# Substitutions in a minibinder against an ANTAR domain-containing protein

The starting design is a 90-residue minibinder directed at an ANTAR domain-containing protein from an Acidobacteriota bacterium.

Target: MEIRVAERTSELEKTIAELRENQRQKRQLESERSALSDRLETRKLVDRAKGILQRELMITEEEAYSTIRRESQDRRKSMKEIAESIVLNDELKYPPPRPRAGESRH

Starting design: MLEKEVISENELVVRAGNLSVYYFKNEEEISAEVDFGGEIYKVKAPRKASRTFKAKLYLLLIRVSLKLPKESYREINEIFSVIAEYYESQ

Here is the predicted structure of the unmutated complex.
Amino acid sequence: MEIRVAERTSELEKTIAELRENQRQKRQLESERSALSDRLETRKLVDRAKGILQRELMITEEEAYSTIRRESQDRRKSMKEIAESIVLNDELKYPPPRPRAGESRH
Amino acid sequence: MLEKEVISENELVVRAGNLSVYYFKNEEEISAEVDFGGEIYKVKAPRKASRTFKAKLYLLLIRVSLKLPKESYREINEIFSVIAEYYESQ
């Protein structure tokens, strides 16, 4: 019973091609995952910024969204960047409450 | 340390530290000029678009506030409140 070198070489070449295709697919999926993560983060920030504007300016959700979009266009900044600045400002003027004296022991 | 100076029915100046805001209105427009340490920023809107002016001023003050020490943020929010109250009383 003989195993030919040509048969082994052909099997190795096939396996290598399959591994390269799998690596390509993995890189593509990671890129798609990263893009989805960025879109989700942007949506969360814009949603938070809208809530802040509604409270601070006494405007509707639609008006808050339009305000962020208009500012994004006027300053040539992304919606995410505008939303980030709104959220950061809100956190700085309303810092999180410090734990109550008893809360850290409950 | 917030200082308010009403110049007329149509003009108001509010100051806090290195920040000053000059509010002005006439029959055609509402405007504000924000001076931060010599840097001048302006916003304006038509007289009938007062909600647009309020939003523009708020976002401008946020933009300026992010350049300041954390200690100044309360004063900036007070400036906005003073102008918004003055504006609504008209």

All structures and binding outcomes described here are computed, not measured.

Binder helix 1 forms most of the interface. Its Y58 lies against target L53, E56 and L57, L59 against target T67, E71 and I86, and I62 against target S85, I86 and N89. Binder helix 2 reaches target L92 and K93. Each mutant is built on, and compared with, the best design so far, called the baseline.

## R63L and K67E

As a result of R63L and K67E, predicted affinity decreases. In helix 1, R63 sits against the like-charged target R75, while K67 has no steady partner. Removing positive charge here looks reasonable, yet the mutant has no reliable placement, and the old contacts do not explain why.

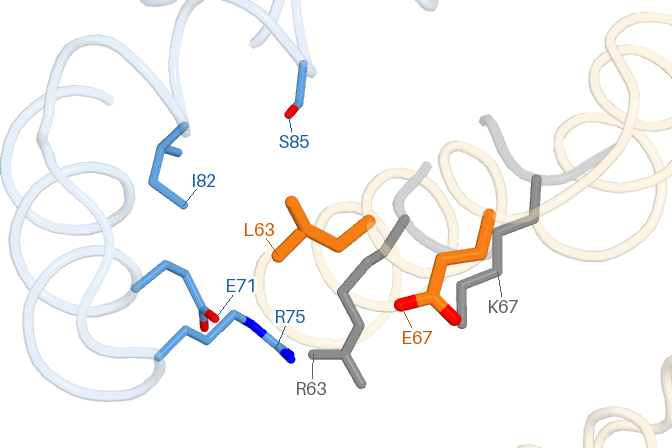
R63L and K67E near target E71, R75, I82 and S85, with old side chains gray, new ones orange and target residues blue. In every panel, a dashed line is a polar contact in that particular model; the text goes by what most predictions agree on, which may be fewer bonds.

## I62E

Provided I62E is present, the binder's hold is predicted to loosen. The model no longer settles on a pose, plausibly because a carboxylate is costly to bury against target S85, I86 and N89.

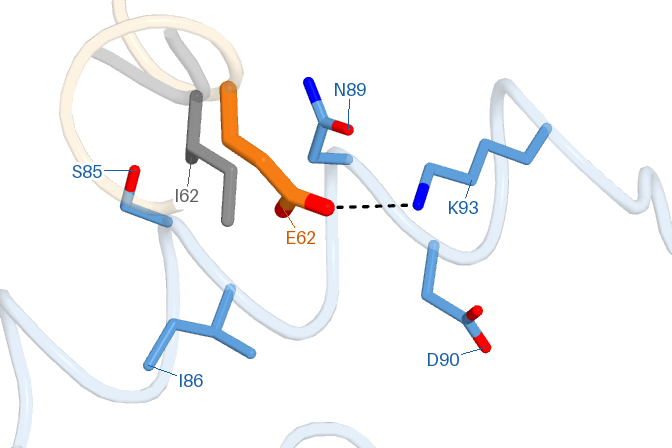
I62E near target S85, I86, N89, D90 and K93.

## L59W, L61Q, R63L and L66Q

With L59W, L61Q, R63L and L66Q in helix 1, the binder is predicted to bind more readily. The larger W59 keeps the leucine's partners and adds target L53 and L57. Q61 gains a hydrogen bond to target N89, and L63 removes the charge beside target R75. Q66 trades nonpolar contact with target S85 and L88 for contact with I82, a hydrogen bond to S85 and a backbone hydrogen bond with K77.

The pose shifts: binder A55 replaces K54 against target L57, and binder K70 forms a salt bridge with target E84. No substitution can be credited alone, and all four enter the baseline.

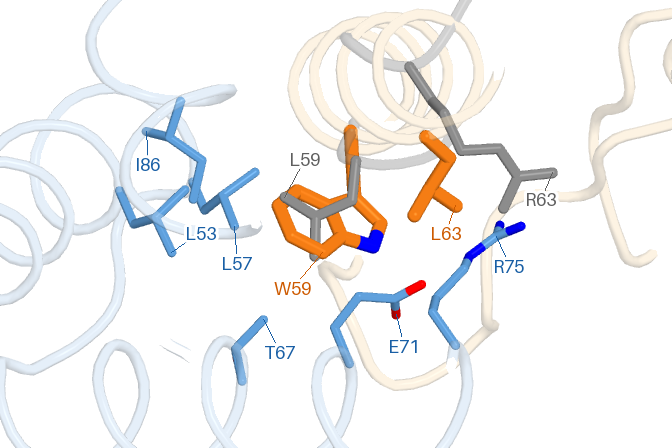
L59W and R63L near target L53, L57, T67, E71, R75 and I86.

## K44Q, K67R, K70I and Y73H

Taken together, K44Q, K67R, K70I and Y73H appear to strongly disfavor predicted binding, leaving the pose uncertain. Binder positions 44 and 67 are only near target R75, so helix 2 is the likelier cause. Isoleucine cannot form the salt bridge to target E84, and histidine offers less surface than Y73, which spans target S85, L88, N89 and L92.

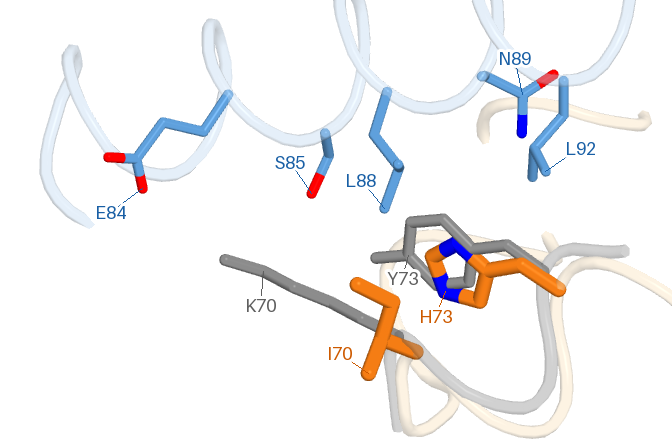
Y73H and K70I near target E84, S85, L88, N89 and L92.

## I62E

The I62E mutant of the current baseline shows greatly reduced predicted binding. I62 still rests against target I86 and N89 after the shift, and glutamate again yields no dependable pose, consistent with a penalty for buried charge.

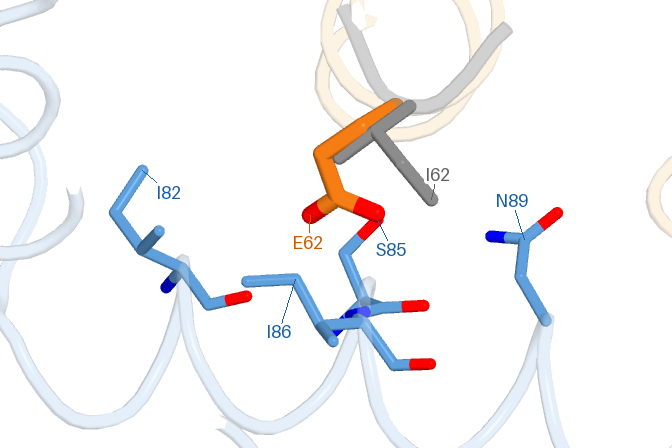
I62E, laid onto the baseline pose, near target I82, S85, I86 and N89.

## S65N

The prediction for S65N is that binding deteriorates sharply. Serine in helix 1 hydrogen-bonds to target N89, whereas the mutant cannot be placed with confidence. Asparagine also forms hydrogen bonds, so the site may depend on the short reach and geometry of the hydroxyl.

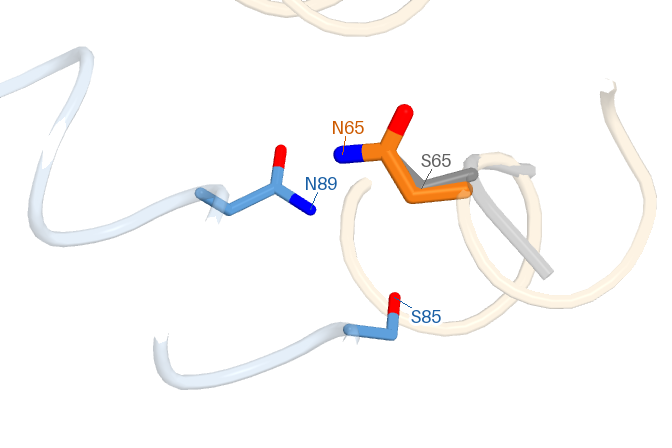
S65N, laid onto the baseline pose, near target S85 and N89.

## Y58M, Q66R, K67L and K70E

As a result of Y58M, Q66R, K67L and K70E, predicted affinity falls steeply, and no credible pose emerges. K67L removes a charge near target R75, but Q66R introduces one near target K77. K70E turns the partner of target E84 into a like charge, and Y58M takes the ring away from target E56 and L57. Any of these last three could contribute.

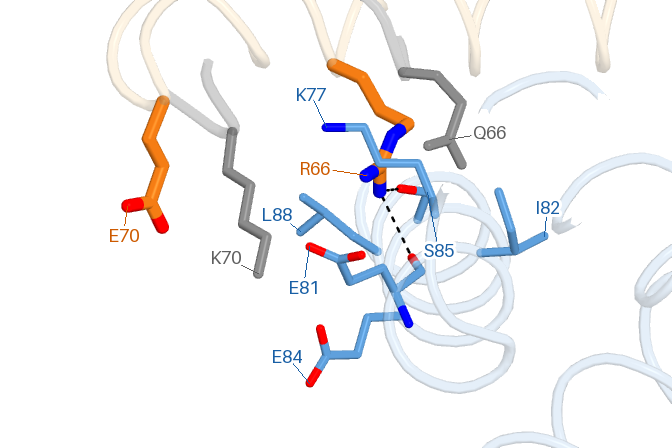
Q66R and K70E near target K77, E81, I82, E84, S85 and L88.

## P46D, Y58W, Y73K and R74M

With P46D, Y58W, Y73K and R74M present, the binder's hold is expected to loosen greatly, and its position is unresolved. Binder P46 and R74 only graze the target, which points toward the tyrosines. Tryptophan may fit poorly beside target E56 and L57, and lysine replaces a ring covering target L88 and L92 with a charged chain.

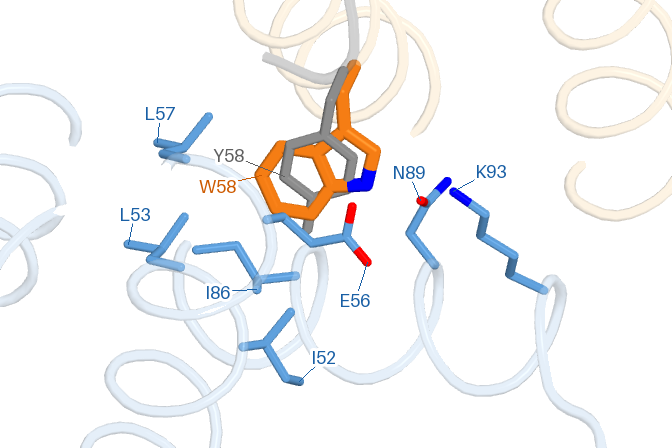
Y58W near target I52, L53, E56, L57, I86, N89 and K93.

## K67E

Carrying K67E, the binder is predicted to bind more readily. Lysine lies near target R75, while glutamate just brushes target K77, so the gain probably reflects a better charge match to this basic patch. Binder Y58 regains target L53 and W59 reaches target I82, though Q61 loses its hydrogen bond.

K67E joins the baseline. It lost when paired with R63L in the starting design, so its effect seems to depend on the surrounding interface.

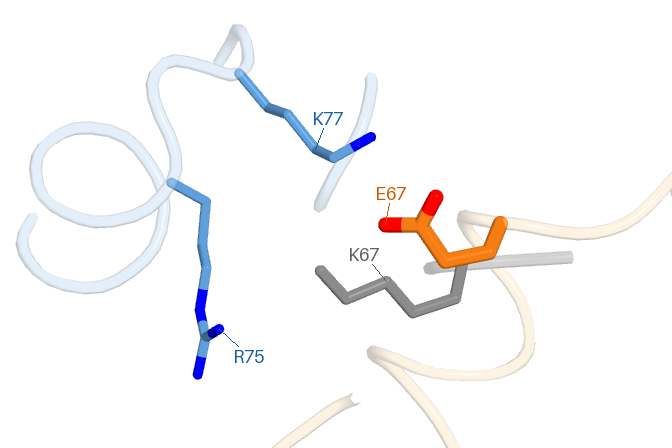
K67E near target R75 and K77.

## K48Y, A49W, W59N and Y73H

Taken together, K48Y, A49W, W59N and Y73H appear to disfavor predicted binding heavily, with no trustworthy pose. The first two add bulky rings to the binder loop beside target R70. Asparagine is too small and polar to replace W59 across target L53, T67, E71 and I82, and Y73 is lost again. The individual effects cannot be separated.

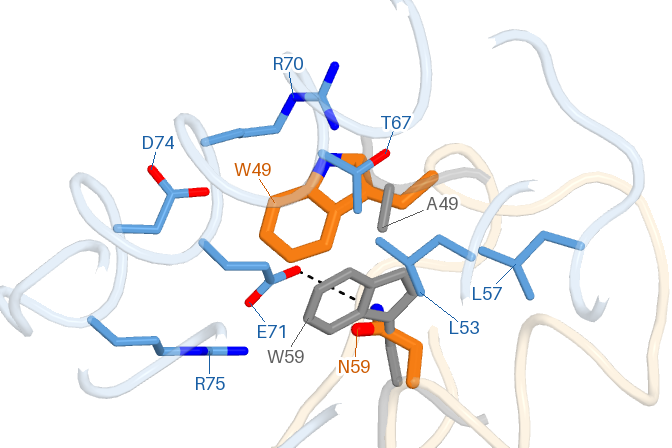
W59N and A49W near target L53, L57, T67, R70, E71, D74 and R75.

## I62E

The I62E mutant once more shows much weaker predicted binding, without a settled pose. Isoleucine contacts target S85, I86 and N89 in this baseline, and the repeated result suggests that the site itself rejects a carboxylate.

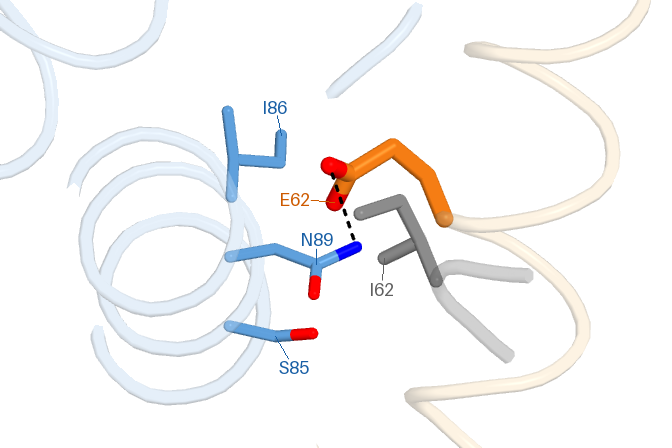
I62E near target S85, I86 and N89.

## I62Q and L63I

For I62Q with L63I, predicted binding holds about steady. Q62 loses target S85 but stays against I86 and N89, adding a hydrogen bond to the latter. I63 meets target R75 as leucine does, while binder Q66 and Y73 each lose a hydrogen bond. Glutamine resembles glutamate in shape, so charge is the likely problem with I62E. The baseline is unchanged.

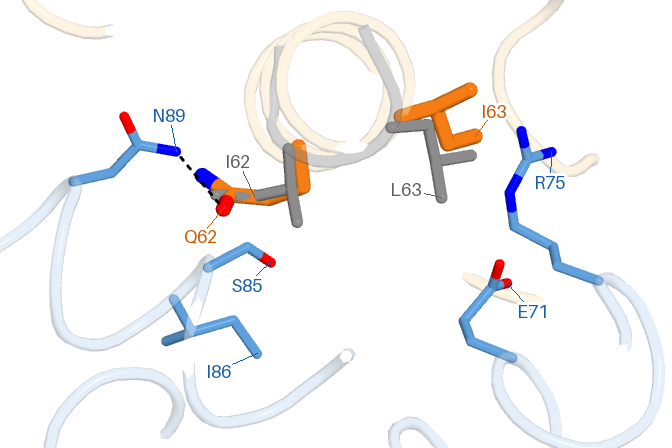
I62Q and L63I near target E71, R75, S85, I86 and N89.

## K48E, Q66Y, K70F and N77Y

As a result of K48E, Q66Y, K70F and N77Y, predicted affinity drops substantially. Binder Y66 contacts target K77 and E81, and Y77 gains target L92 and K93. However, E48 largely withdraws from target R70, and F70 keeps target L88 but gives up the E84 salt bridge. The added aromatic contact apparently does not offset these losses.

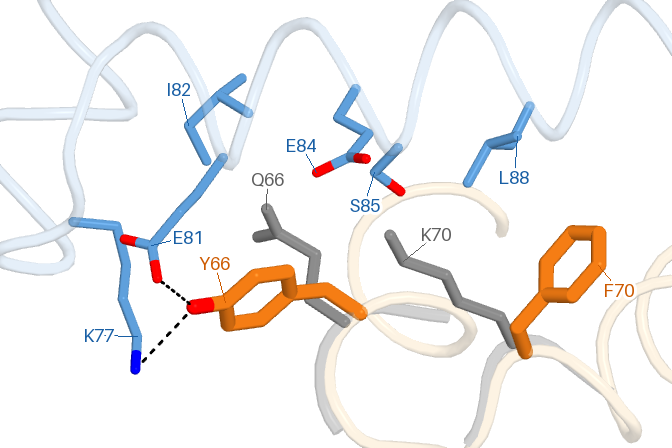
Q66Y and K70F near target K77, E81, I82, E84, S85 and L88.

## A49Y and Q66L

Provided A49Y and Q66L are present, the binder's hold is predicted to tighten greatly. In the loop, alanine hardly reaches the target, whereas Y49 lies against target T67 and R70 and hydrogen-bonds to R70. Position 66 returns to leucine, exchanging contacts with target K77, E81 and S85 for R75 and I82, plus a backbone hydrogen bond with K77. Binder Q61 recovers its bond to target N89.

Both side chains plausibly help by covering nonpolar surface, including the arginine stems. The pair enters the baseline.

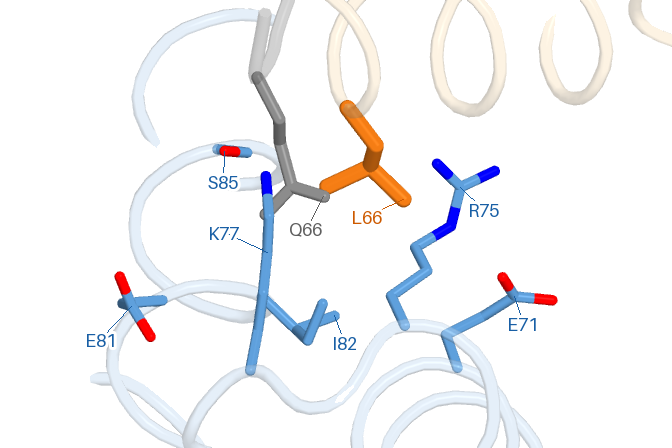
Q66L near target E71, R75, K77, E81, I82 and S85.

## L66H and R74M

Carrying L66H and R74M, the binder is predicted to bind far less readily. H66 keeps target R75 and I82 but replaces the backbone hydrogen bond with K77 by a bond to S85. Binder position 74 only skims target L92 in either form, so the polar ring at 66 is the likelier cause.

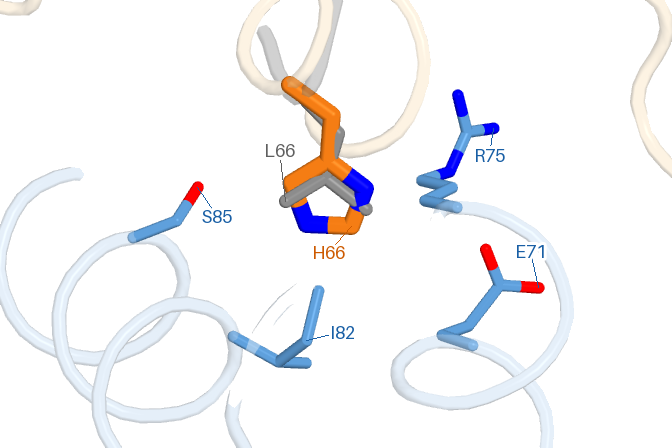
L66H near target E71, R75, I82 and S85.

## Y58F, L63M, S65E and E67L

As a group, Y58F, L63M, S65E and E67L appear to strongly disfavor predicted binding. F58 retains the tyrosine's contacts, M63 rests against target R75, and E65 still hydrogen-bonds to target N89. L67 loses the salt bridge that E67 makes with target R75 in this baseline, and binder A55 and L66 lose contacts too. The missing bridge and the new charge at 65 are both plausible causes.

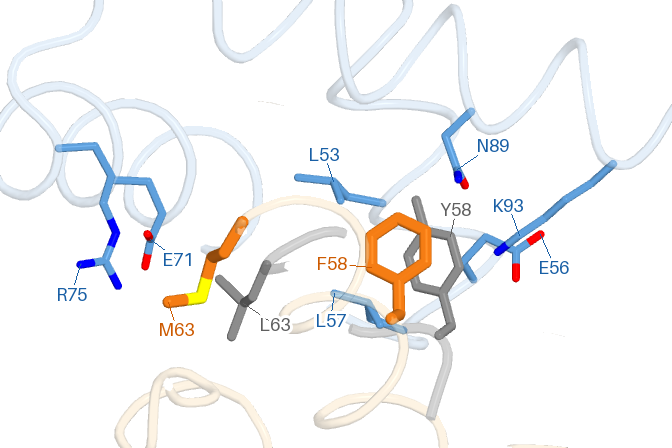
Y58F and L63M near target L53, E56, L57, E71, R75, N89 and K93.

## Y58L

The Y58L mutant shows greatly reduced predicted binding. Leucine keeps target E56 but loses L53 and L57, and binder L66 moves from target R75 toward K77 and S85. The aromatic ring seems necessary to span this hydrophobic patch.

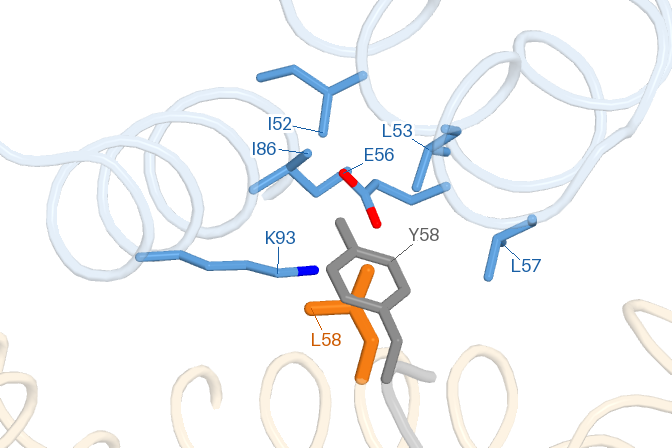
Y58L near target I52, L53, E56, L57, I86 and K93.

## A55V, Q61H, K70S and R74L

The prediction for A55V, Q61H, K70S and R74L is a large deterioration in binding. V55 keeps target L57, H61 keeps the bond to target N89, and position 74 remains peripheral. S70 loses the salt bridge to target E84 and most contact with L88, a likely cost of shortening the lysine. Binder Y49 and L66 also lose their hydrogen bonds.

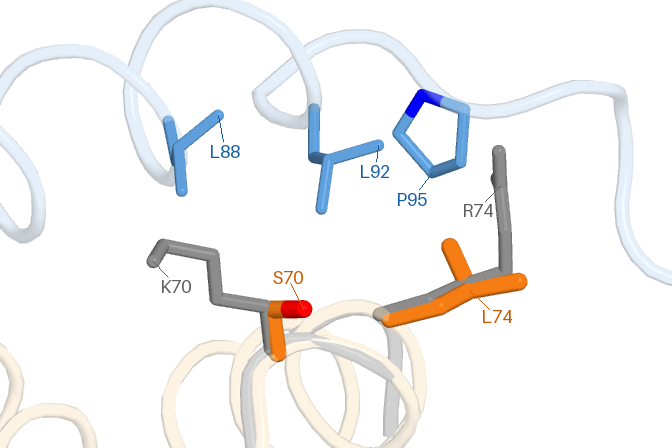
K70S and R74L near target L88, L92 and P95, with the old binder laid onto the new pose.

## The final design and what the target favors

The best design is the baseline established by A49Y and Q66L. It differs from the start by A49Y, L59W, L61Q, R63L and K67E, and is predicted to bind far better, with a confidently modelled interface.

Final design: MLEKEVISENELVVRAGNLSVYYFKNEEEISAEVDFGGEIYKVKAPRKYSRTFKAKLYWLQILVSLELPKESYREINEIFSVIAEYYESQ

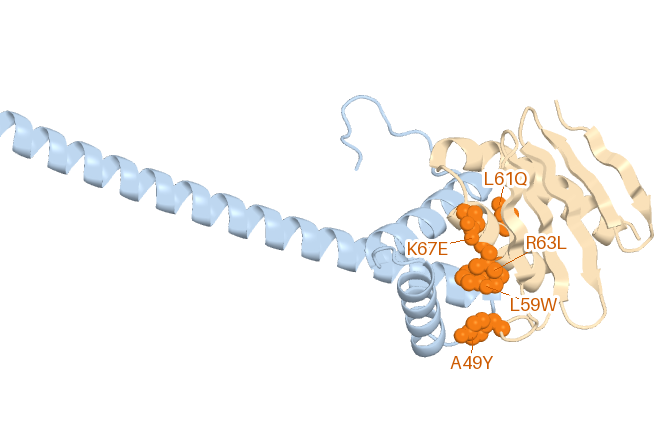
The whole final complex, with the target pale blue, the binder pale orange and side chains that differ from the start as orange spheres.

The predictions favor a hydrophobic center on binder helix 1: tyrosine at 58 and tryptophan at 59 over target L53 and L57, an uncharged residue at 62 against target I86 and N89, and leucine at 66 against target R75 and I82. Tyrosines at binder positions 49 and 73 extend the interface to target T67 and R70 on one side and S85 and L88 on the other.

Around this center, they favor S65 and Q61 as partners for target N89, an uncharged residue at 63 and glutamate at 67 beside target R75, and lysine at 70 opposite target E84.

The clearest substitutions to avoid are I62E, S65N and Y58L, each of which weakens predicted binding alone. Every mutant replacing K70 or Y73 also fares much worse, although that evidence, like the support for Y49, W59, Q61, L63 and L66, comes from combined substitutions.